Designing a minibinder against a DUF2384 domain-containing protein

The target is a DUF2384 domain-containing protein from Mycobacteriaceae.

Target sequence: MTYRDRGGEYLARRLDDLETATRVADFRECMRRVDAAEDLYLRARLVWGEETVCVWFESPNAFLGGSRPLDVLYTDGPASVLLALDAEMGGGAA

Starting binder sequence: MSEEEKFEELKEKVLELLERAEKGELGAWFEVIKKLRKILEEEIEKGASPERIDMVLISGGILMFAAFLSPEARKEVAEELIEIVKKS

Structure prediction before any mutation:
Amino acid sequence: MTYRDRGGEYLARRLDDLETATRVADFRECMRRVDAAEDLYLRARLVWGEETVCVWFESPNAFLGGSRPLDVLYTDGPASVLLALDAEMGGGAA
Amino acid sequence: MSEEEKFEELKEKVLELLERAEKGELGAWFEVIKKLRKILEEEIEKGASPERIDMVLISGGILMFAAFLSPEARKEVAEELIEIVKKS
């Protein structure tokens, strides 16, 4: 188990010299965004097959003002896309 | 199972996922990204060389960015990553 602690200390020292800390932080932030996108993908896969889910995420969506769900996930995050998905699956009032 | 055998098994699975991603499967993109994340965290824990860490970070950045690109751009990125993995 000790190599994990030594690995962390080694990486911290290298980050001062190589600016790697910024790239690791950017990577982890991107992973959080991807995790949110994956959660919505998996939610859609409970109802639709792979092709239908892909088409939905990549197609202009009226609930999202004509934007693609994937684009909205990238720019705004998952909240509005979840509402759009629920409207599609639940046959929303509007 | 040796470290080399584990690495070859992972490489084969990653290549399979990349081929599906190249064909446009969005789910395969999420699976590849998860495996890359796992590899990165393991390499950091092992104290991998700065060069190896930089290669994984660059590859991971490309993959995550590609998840939000057009299907055409995702295909091009997948083709490049397939070649990189085959050479590793």
């Amino acid at each position: 188990m000790t190599y994990r602690d030594r690995g962390g200390e080694y990486l911290a020292r290298r980050l001062d010299d190589l600016e790697t800390a910024t790239r690791v932080a950017d990577f982890r932030e991107c992973m959080r965004r991807v995790d949110a996108a994956e959660d919505l993908y998996l939610r859609a896969r409970l109802v639709w097959g792979e092709e239908t889910v892909c088409v939905w995420f990549e197609s202009p969506n009226a609930f999202l003002g004509g934007s693609r769900p994937l684009d909205v996930l990238y720019t705004d995050g998952p909240a509005s896309v979840l509402l759009a998905l629920d409207a599609e699956m639940g046959g929303g009032a509007a | 199972m040796s470290e080399e055998e584990k690495f070859e098994e992972l490489k084969e699975k990653v290549l399979e996922l990349l081929e599906r991603a190249e064909k446009g499967e969005l789910g395969a993109w999420f699976e590849v990204i998860k495996k890359l994340r796992k590899i990165l965290e393991e390499e950091i824990e092992k104290g991998a060389s700065p060069e190896r860490i930089d290669m994984v970070l660059i590859s991971g950045g490309i993959l995550m960015f590609a998840a939000f690109l057009s299907p055409e751009a995702r295909k091009e990125v997948a083709e490049e990553l397939i070649e990189i993995v085959k050479k590793s």

All structures and binding outcomes here are computational predictions, and none has been measured.

1. Once the binder has leucine in place of Ile33, its predicted interaction with the target is essentially preserved. Both side chains, on the binder's second helix, rest against target Met31 and Val34, so this nonpolar patch seems to accept either shape. The starting design remains the baseline, the best design so far, from which each candidate is made and against which it is judged.

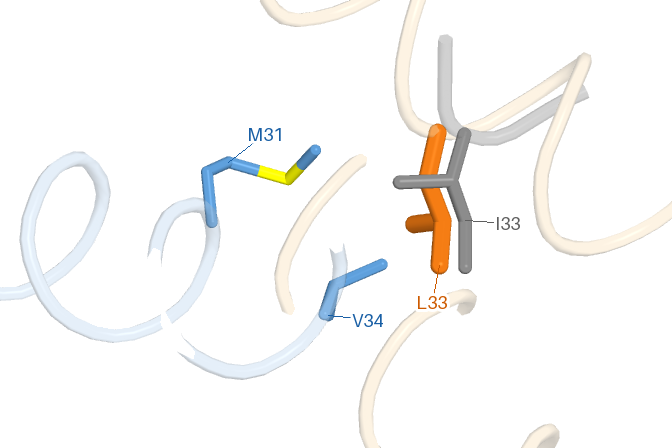
Leucine (orange) in place of binder Ile33 (gray), with target Met31 and Val34 (blue). These views use one predicted model apiece and draw its polar contacts as dashes; the text counts only contacts that most of the models share.

2. With tryptophan in place of Lys46, the binder is expected to bind less avidly. This second-helix lysine has no consistent target contact, and the candidate cannot be placed reliably on the target, so contacts do not explain the loss. Lys46 stays.

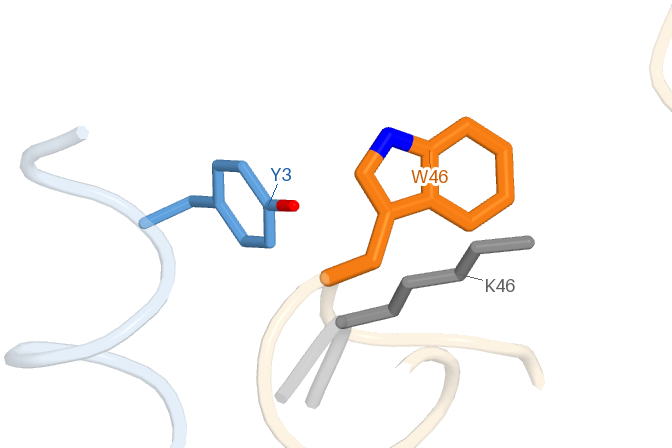
Tryptophan in place of Lys46, overlaid on the earlier pose, with target Tyr3.

3. Tyrosines in place of both Phe30 and Ile58 are predicted to be affinity-reducing. Binder Phe30 lies against target Val34, Ala37, Glu38 and Tyr41, whereas Ile58, on the binder's third helix, has no regular partner. The candidate has no dependable pose. Burying a hydroxyl at position 30 could be costly, but either change may be responsible, and neither is kept.

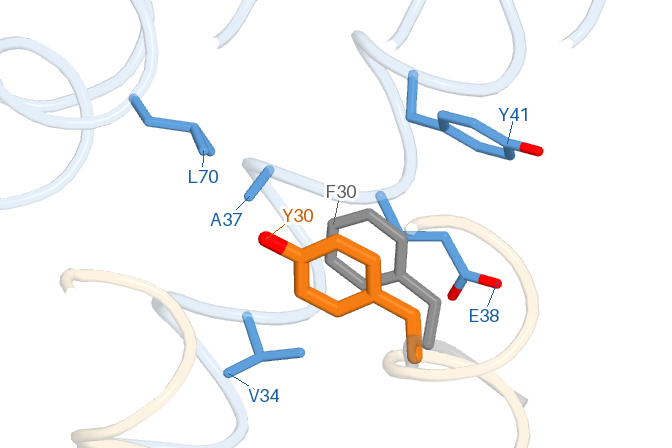
Tyrosine in place of Phe30, overlaid on the earlier pose, with target Val34, Ala37, Glu38 and Tyr41.

4. The computed outcome of methionine in place of Gly27 is a loss of binding. This second-helix glycine grazes target Tyr41 and Glu50, and with methionine the binder's placement becomes uncertain. There may be too little room for a side chain, and glycine is retained.

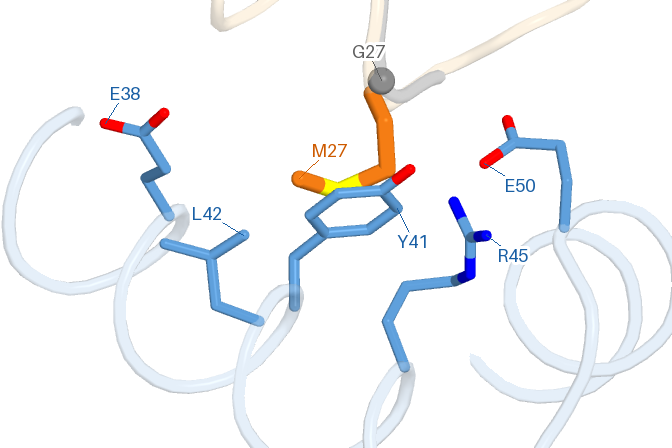
Methionine in place of Gly27, overlaid on the earlier pose, with target Tyr41, Arg45 and Glu50.

5. This candidate carries leucine in place of Gly60 and is predicted to bind more tightly than the baseline. The third-helix glycine brushes target Phe27, yet leucine makes no lasting contact, suggesting an indirect benefit. The pose shifts, and binder Phe68 gains packing against target Arg33 and a backbone hydrogen bond to target Arg68. Meanwhile, binder Ile33 and Lys34 stop packing against target Met31 and Glu38, respectively, and binder Glu41 loses its salt bridge to target Arg28. The candidate becomes the baseline.

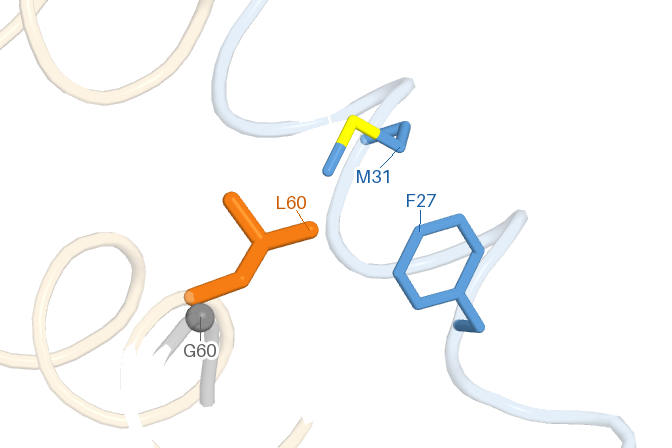
Leucine in place of Gly60, with the old binder overlaid on the new pose and target Phe27 and Met31.

6. Leucine in place of Met64, together with tyrosine in place of Phe68, leaves a weaker predicted binder. Both sit on the third helix. Leucine keeps methionine's contacts with target Met31 and Val34 and adds Cys30. Tyrosine retains target Leu70 and Tyr74 and adds Leu73, but loses Arg33, Val34, Ala37 and the hydrogen bond to Arg68. Those losses may matter, although the two effects cannot be separated. Both changes are dropped.

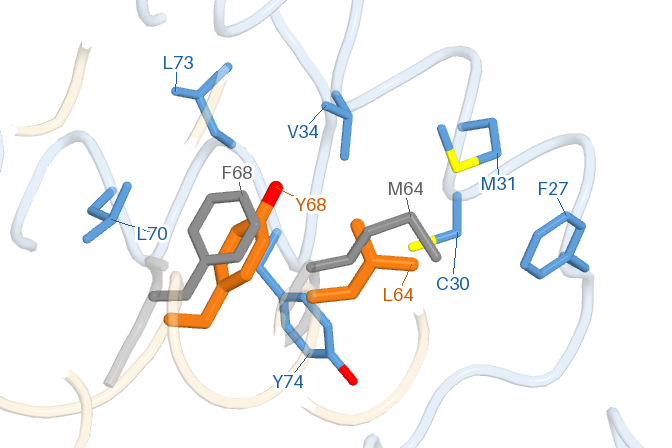
Leucine in place of Met64 and tyrosine in place of Phe68, with the old binder overlaid and target Cys30, Met31, Val34, Leu70 and Tyr74.

7. Once proline stands in place of Met64, the predicted interaction is severely undermined. Methionine lies against target Met31 and Val34, while the proline candidate finds no reliable pose. Proline is shorter and lacks the amide hydrogen that stabilizes a helix, which may be costly in this version of the binder. The baseline stands.

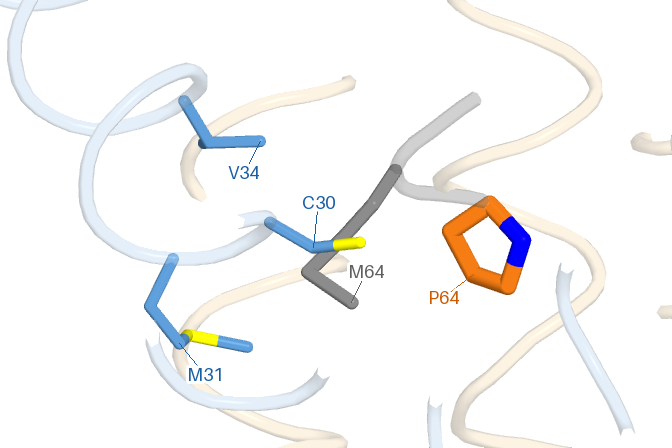
Proline in place of Met64, overlaid on the earlier pose, with target Cys30, Met31 and Val34.

8. With aspartate in place of Ile58, the binder is expected to hold the target less avidly. Where isoleucine has no steady partner, aspartate forms a salt bridge with target Arg23. However, the pose moves: binder Glu25 and Gly27 lose their contacts with target Glu50, and binder Phe68 leaves target Arg33. These losses may outweigh the new charge pair, and the candidate is set aside.

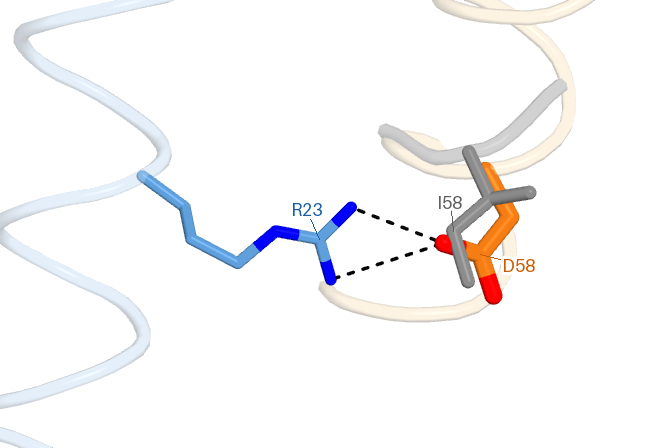
Aspartate in place of Ile58, with the old binder overlaid on the new pose and target Arg23.

9. Methionine in place of Phe65 is computed to be roughly affinity-neutral. The third-helix phenylalanine rests on target Tyr74, whereas methionine only skims Tyr74 and Cys30. A shift in pose brings binder Phe68 against target Leu73, perhaps compensating. The baseline keeps Phe65.

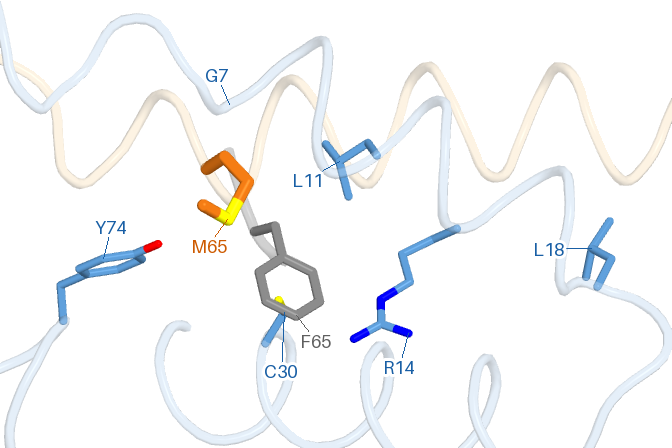
Methionine in place of Phe65, with target residues including Cys30 and Tyr74.

10. The predicted outcome of proline in place of Met64 and methionine in place of Leu69 is a loss of binding. Proline keeps target Val34 but loses Met31, and binder loop position 69 trades a glancing contact with target Arg68 for equally faint ones with Cys54 and Glu58. As the pose shifts, binder Leu26 and Arg74 gain contacts with target Glu50, but binder Gly27 loses its hydrogen bond there, and binder Phe68 exchanges target Arg33 and Val34 for Phe57. The baseline is unchanged.

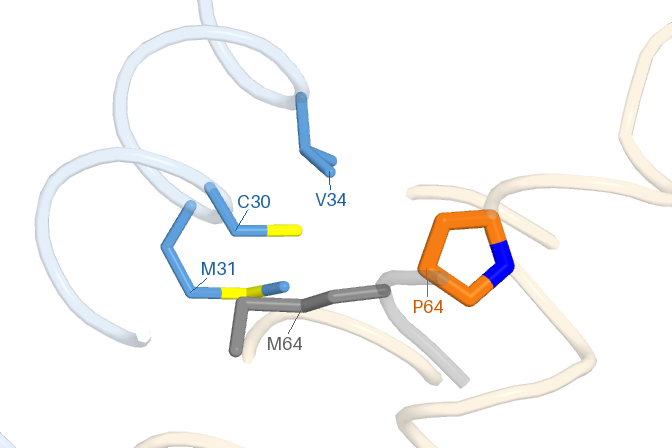
Proline in place of Met64, with target Cys30, Met31 and Val34.

11. This candidate has aspartate in place of Leu69 and is modelled as a far looser binder. Leucine lightly touches target Arg68, so an acid might seem a natural partner, yet no trustworthy pose emerges. The contacts do not account for so large a loss. Leucine stays.

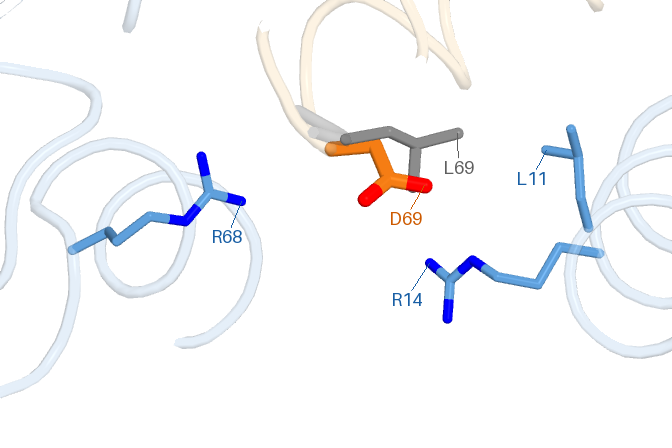
Aspartate in place of Leu69, overlaid on the earlier pose, with target Leu11, Arg14 and Arg68.

12. Proline in place of Leu69 leaves a weaker predicted binder. Leucine's faint contact with target Arg68 becomes a backbone hydrogen bond, but in the shifted pose binder Phe68 loses its own bond to that arginine, and binder Glu25 leaves target Glu50. The new bond appears merely to replace an old one, and the change is discarded.

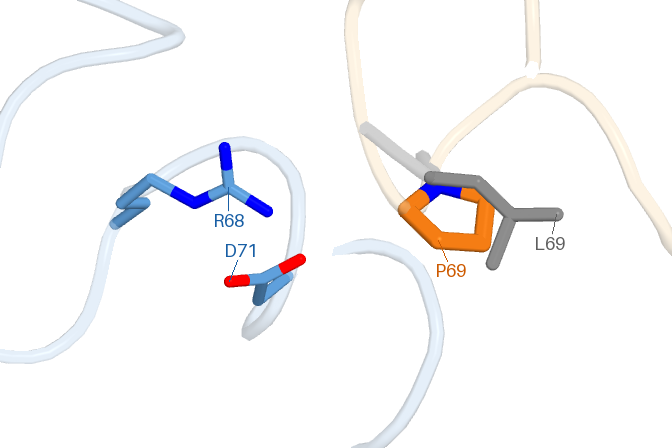
Proline in place of Leu69, with the old binder overlaid on the new pose and target Arg68 and Asp71.

13. Once alanine is in place of Gly27 and valine in place of Ile62, the computed interaction is greatly undermined. In the baseline, the glycine backbone hydrogen-bonds to target Tyr41 and Glu50, while the third-helix isoleucine has no persistent contact. The candidate cannot be positioned with confidence. Crowding at position 27 would agree with candidate 4, but valine may also contribute. Neither change is kept.

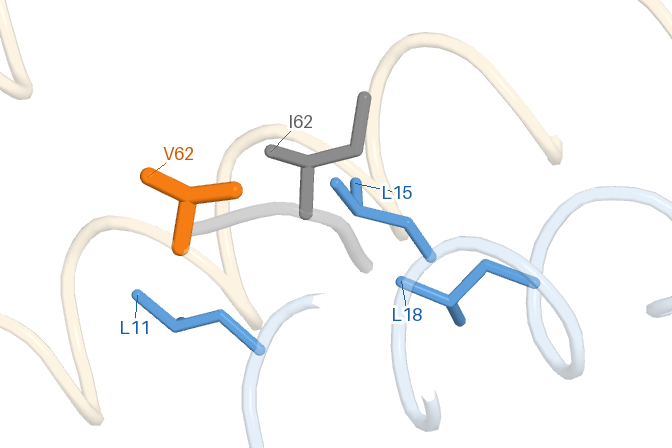
Valine in place of Ile62, with target Leu11, Leu15 and Leu18.

14. With aspartate in place of Ile58 and leucine in place of Ala67, the binder is predicted to bind far more avidly. Position 58 has no stable contact before or after. At position 67, late in the third helix, alanine scarcely reaches target Leu70, whereas the larger leucine settles against target Val34. Because aspartate alone is unfavorable in candidate 8, the gain points to leucine, plausibly through nonpolar packing, though it may depend on the pairing. Both changes enter the baseline.

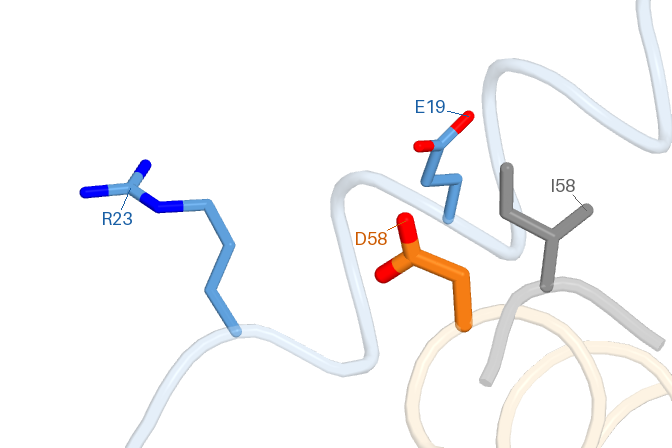
Aspartate in place of Ile58, with target Glu19 and Arg23.

15. Prolines in place of both Met64 and Ser70 are predicted to be affinity-enhancing. Position 64 keeps target Phe27 and Met31 and exchanges Val34 for Cys30, while loop position 70 still just grazes target Arg68. Binder Ile33, Lys34 and Arg37 gain packing against target Met31, Glu38 and Phe27, respectively. Binder Glu25 leaves target Glu50, possibly easing repulsion, and binder Phe68 loses target Ala37. The contrast with candidates 7 and 10 suggests that Pro64 depends on its setting, perhaps on binder Leu67 or Pro70. Neither proline can be credited alone, and both are carried forward.

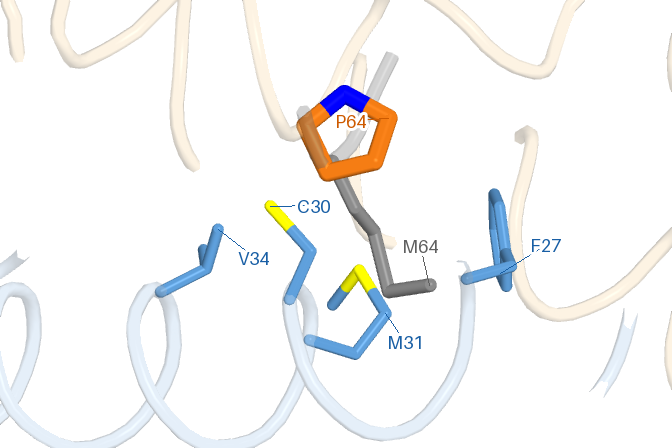
Proline in place of Met64, with target Phe27, Cys30, Met31 and Val34.

16. The computed outcome of tyrosine in place of Asp58 is a large loss of binding. In the current baseline, aspartate forms a salt bridge with target Arg23. With tyrosine, the binder adopts a different pose, in which the new residue only brushes target Leu15. Lost charge and added bulk may both matter in this setting. Aspartate stays.

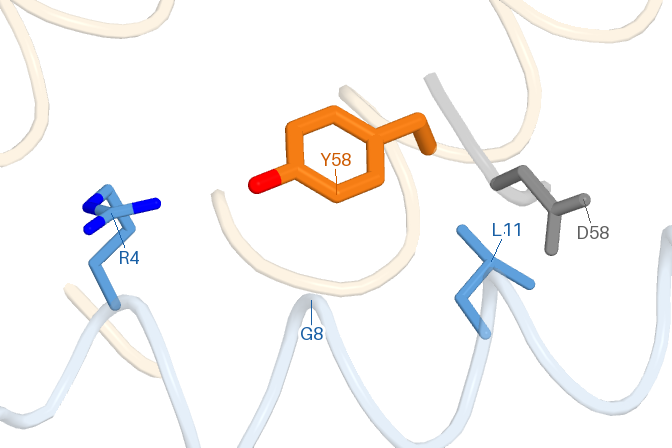
Tyrosine in place of Asp58, with the old binder overlaid on the new pose and target Arg4, Gly8 and Leu11.

17. This candidate carries leucine in place of Asp54 and is predicted to bind about as tightly as the baseline. The third-helix aspartate touches and hydrogen-bonds to target Thr20 and forms a salt bridge with Arg23. Leucine instead lies against target Glu19, Thr20 and Arg23, so packing may offset the lost polar bonds. The baseline is retained.

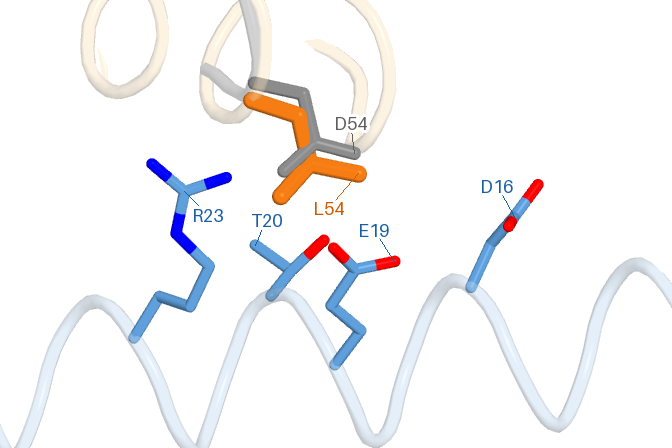
Leucine in place of Asp54, with target Asp16, Glu19, Thr20 and Arg23.

The best design is candidate 15, which differs from the start by Asp58, Leu60, Pro64, Leu67 and Pro70. It is predicted to bind far better than the starting design, and its interface is modelled with confidence.

Final binder sequence: MSEEEKFEELKEKVLELLERAEKGELGAWFEVIKKLRKILEEEIEKGASPERIDMVLDSLGILPFALFLPPEARKEVAEELIEIVKKS

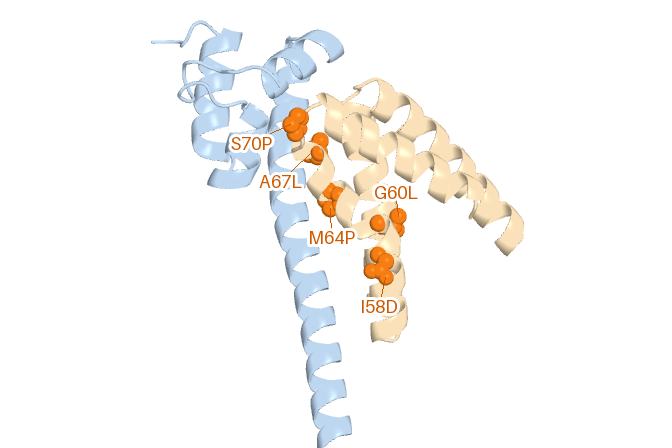
The final complex, with the target pale blue, the binder pale orange and side chains that differ from the start as orange spheres.

The predictions favor a binder that covers the target's nonpolar stretch of Phe27, Cys30, Met31 and Val34 with hydrophobic side chains from two helices. On the binder, these include an aromatic Phe30, isoleucine or leucine at 33, Leu40, Leu57, Leu67 and Phe68, which also reaches target Leu70 and Tyr74. Binder Leu26 extends the packing to target Tyr41, Cys54 and Phe57, beside a glycine at binder position 27 whose backbone bonds to target Glu50. Binder Leu60 appears to help indirectly.

Complementary charges surround this core: binder Lys34, Arg37 and Arg74 pair with target Glu38, Asp35 and Glu58, binder Glu41 with target Arg28, and binder Asp54 and Asp58 with target Arg23. Position 54 also accepts leucine, and position 65 accepts methionine.

The predictions disfavor methionine at binder position 27, tryptophan at 46, tyrosine at 58, and aspartate or proline at 69. Alanine at 27 and tyrosine at 30 or 68 are suspect, though tested only alongside other changes. Asp58 and Pro64 are each unfavorable when introduced alone, so the predictions support them only in combination: Asp58 with Leu67, and Pro64 with those two and Pro70.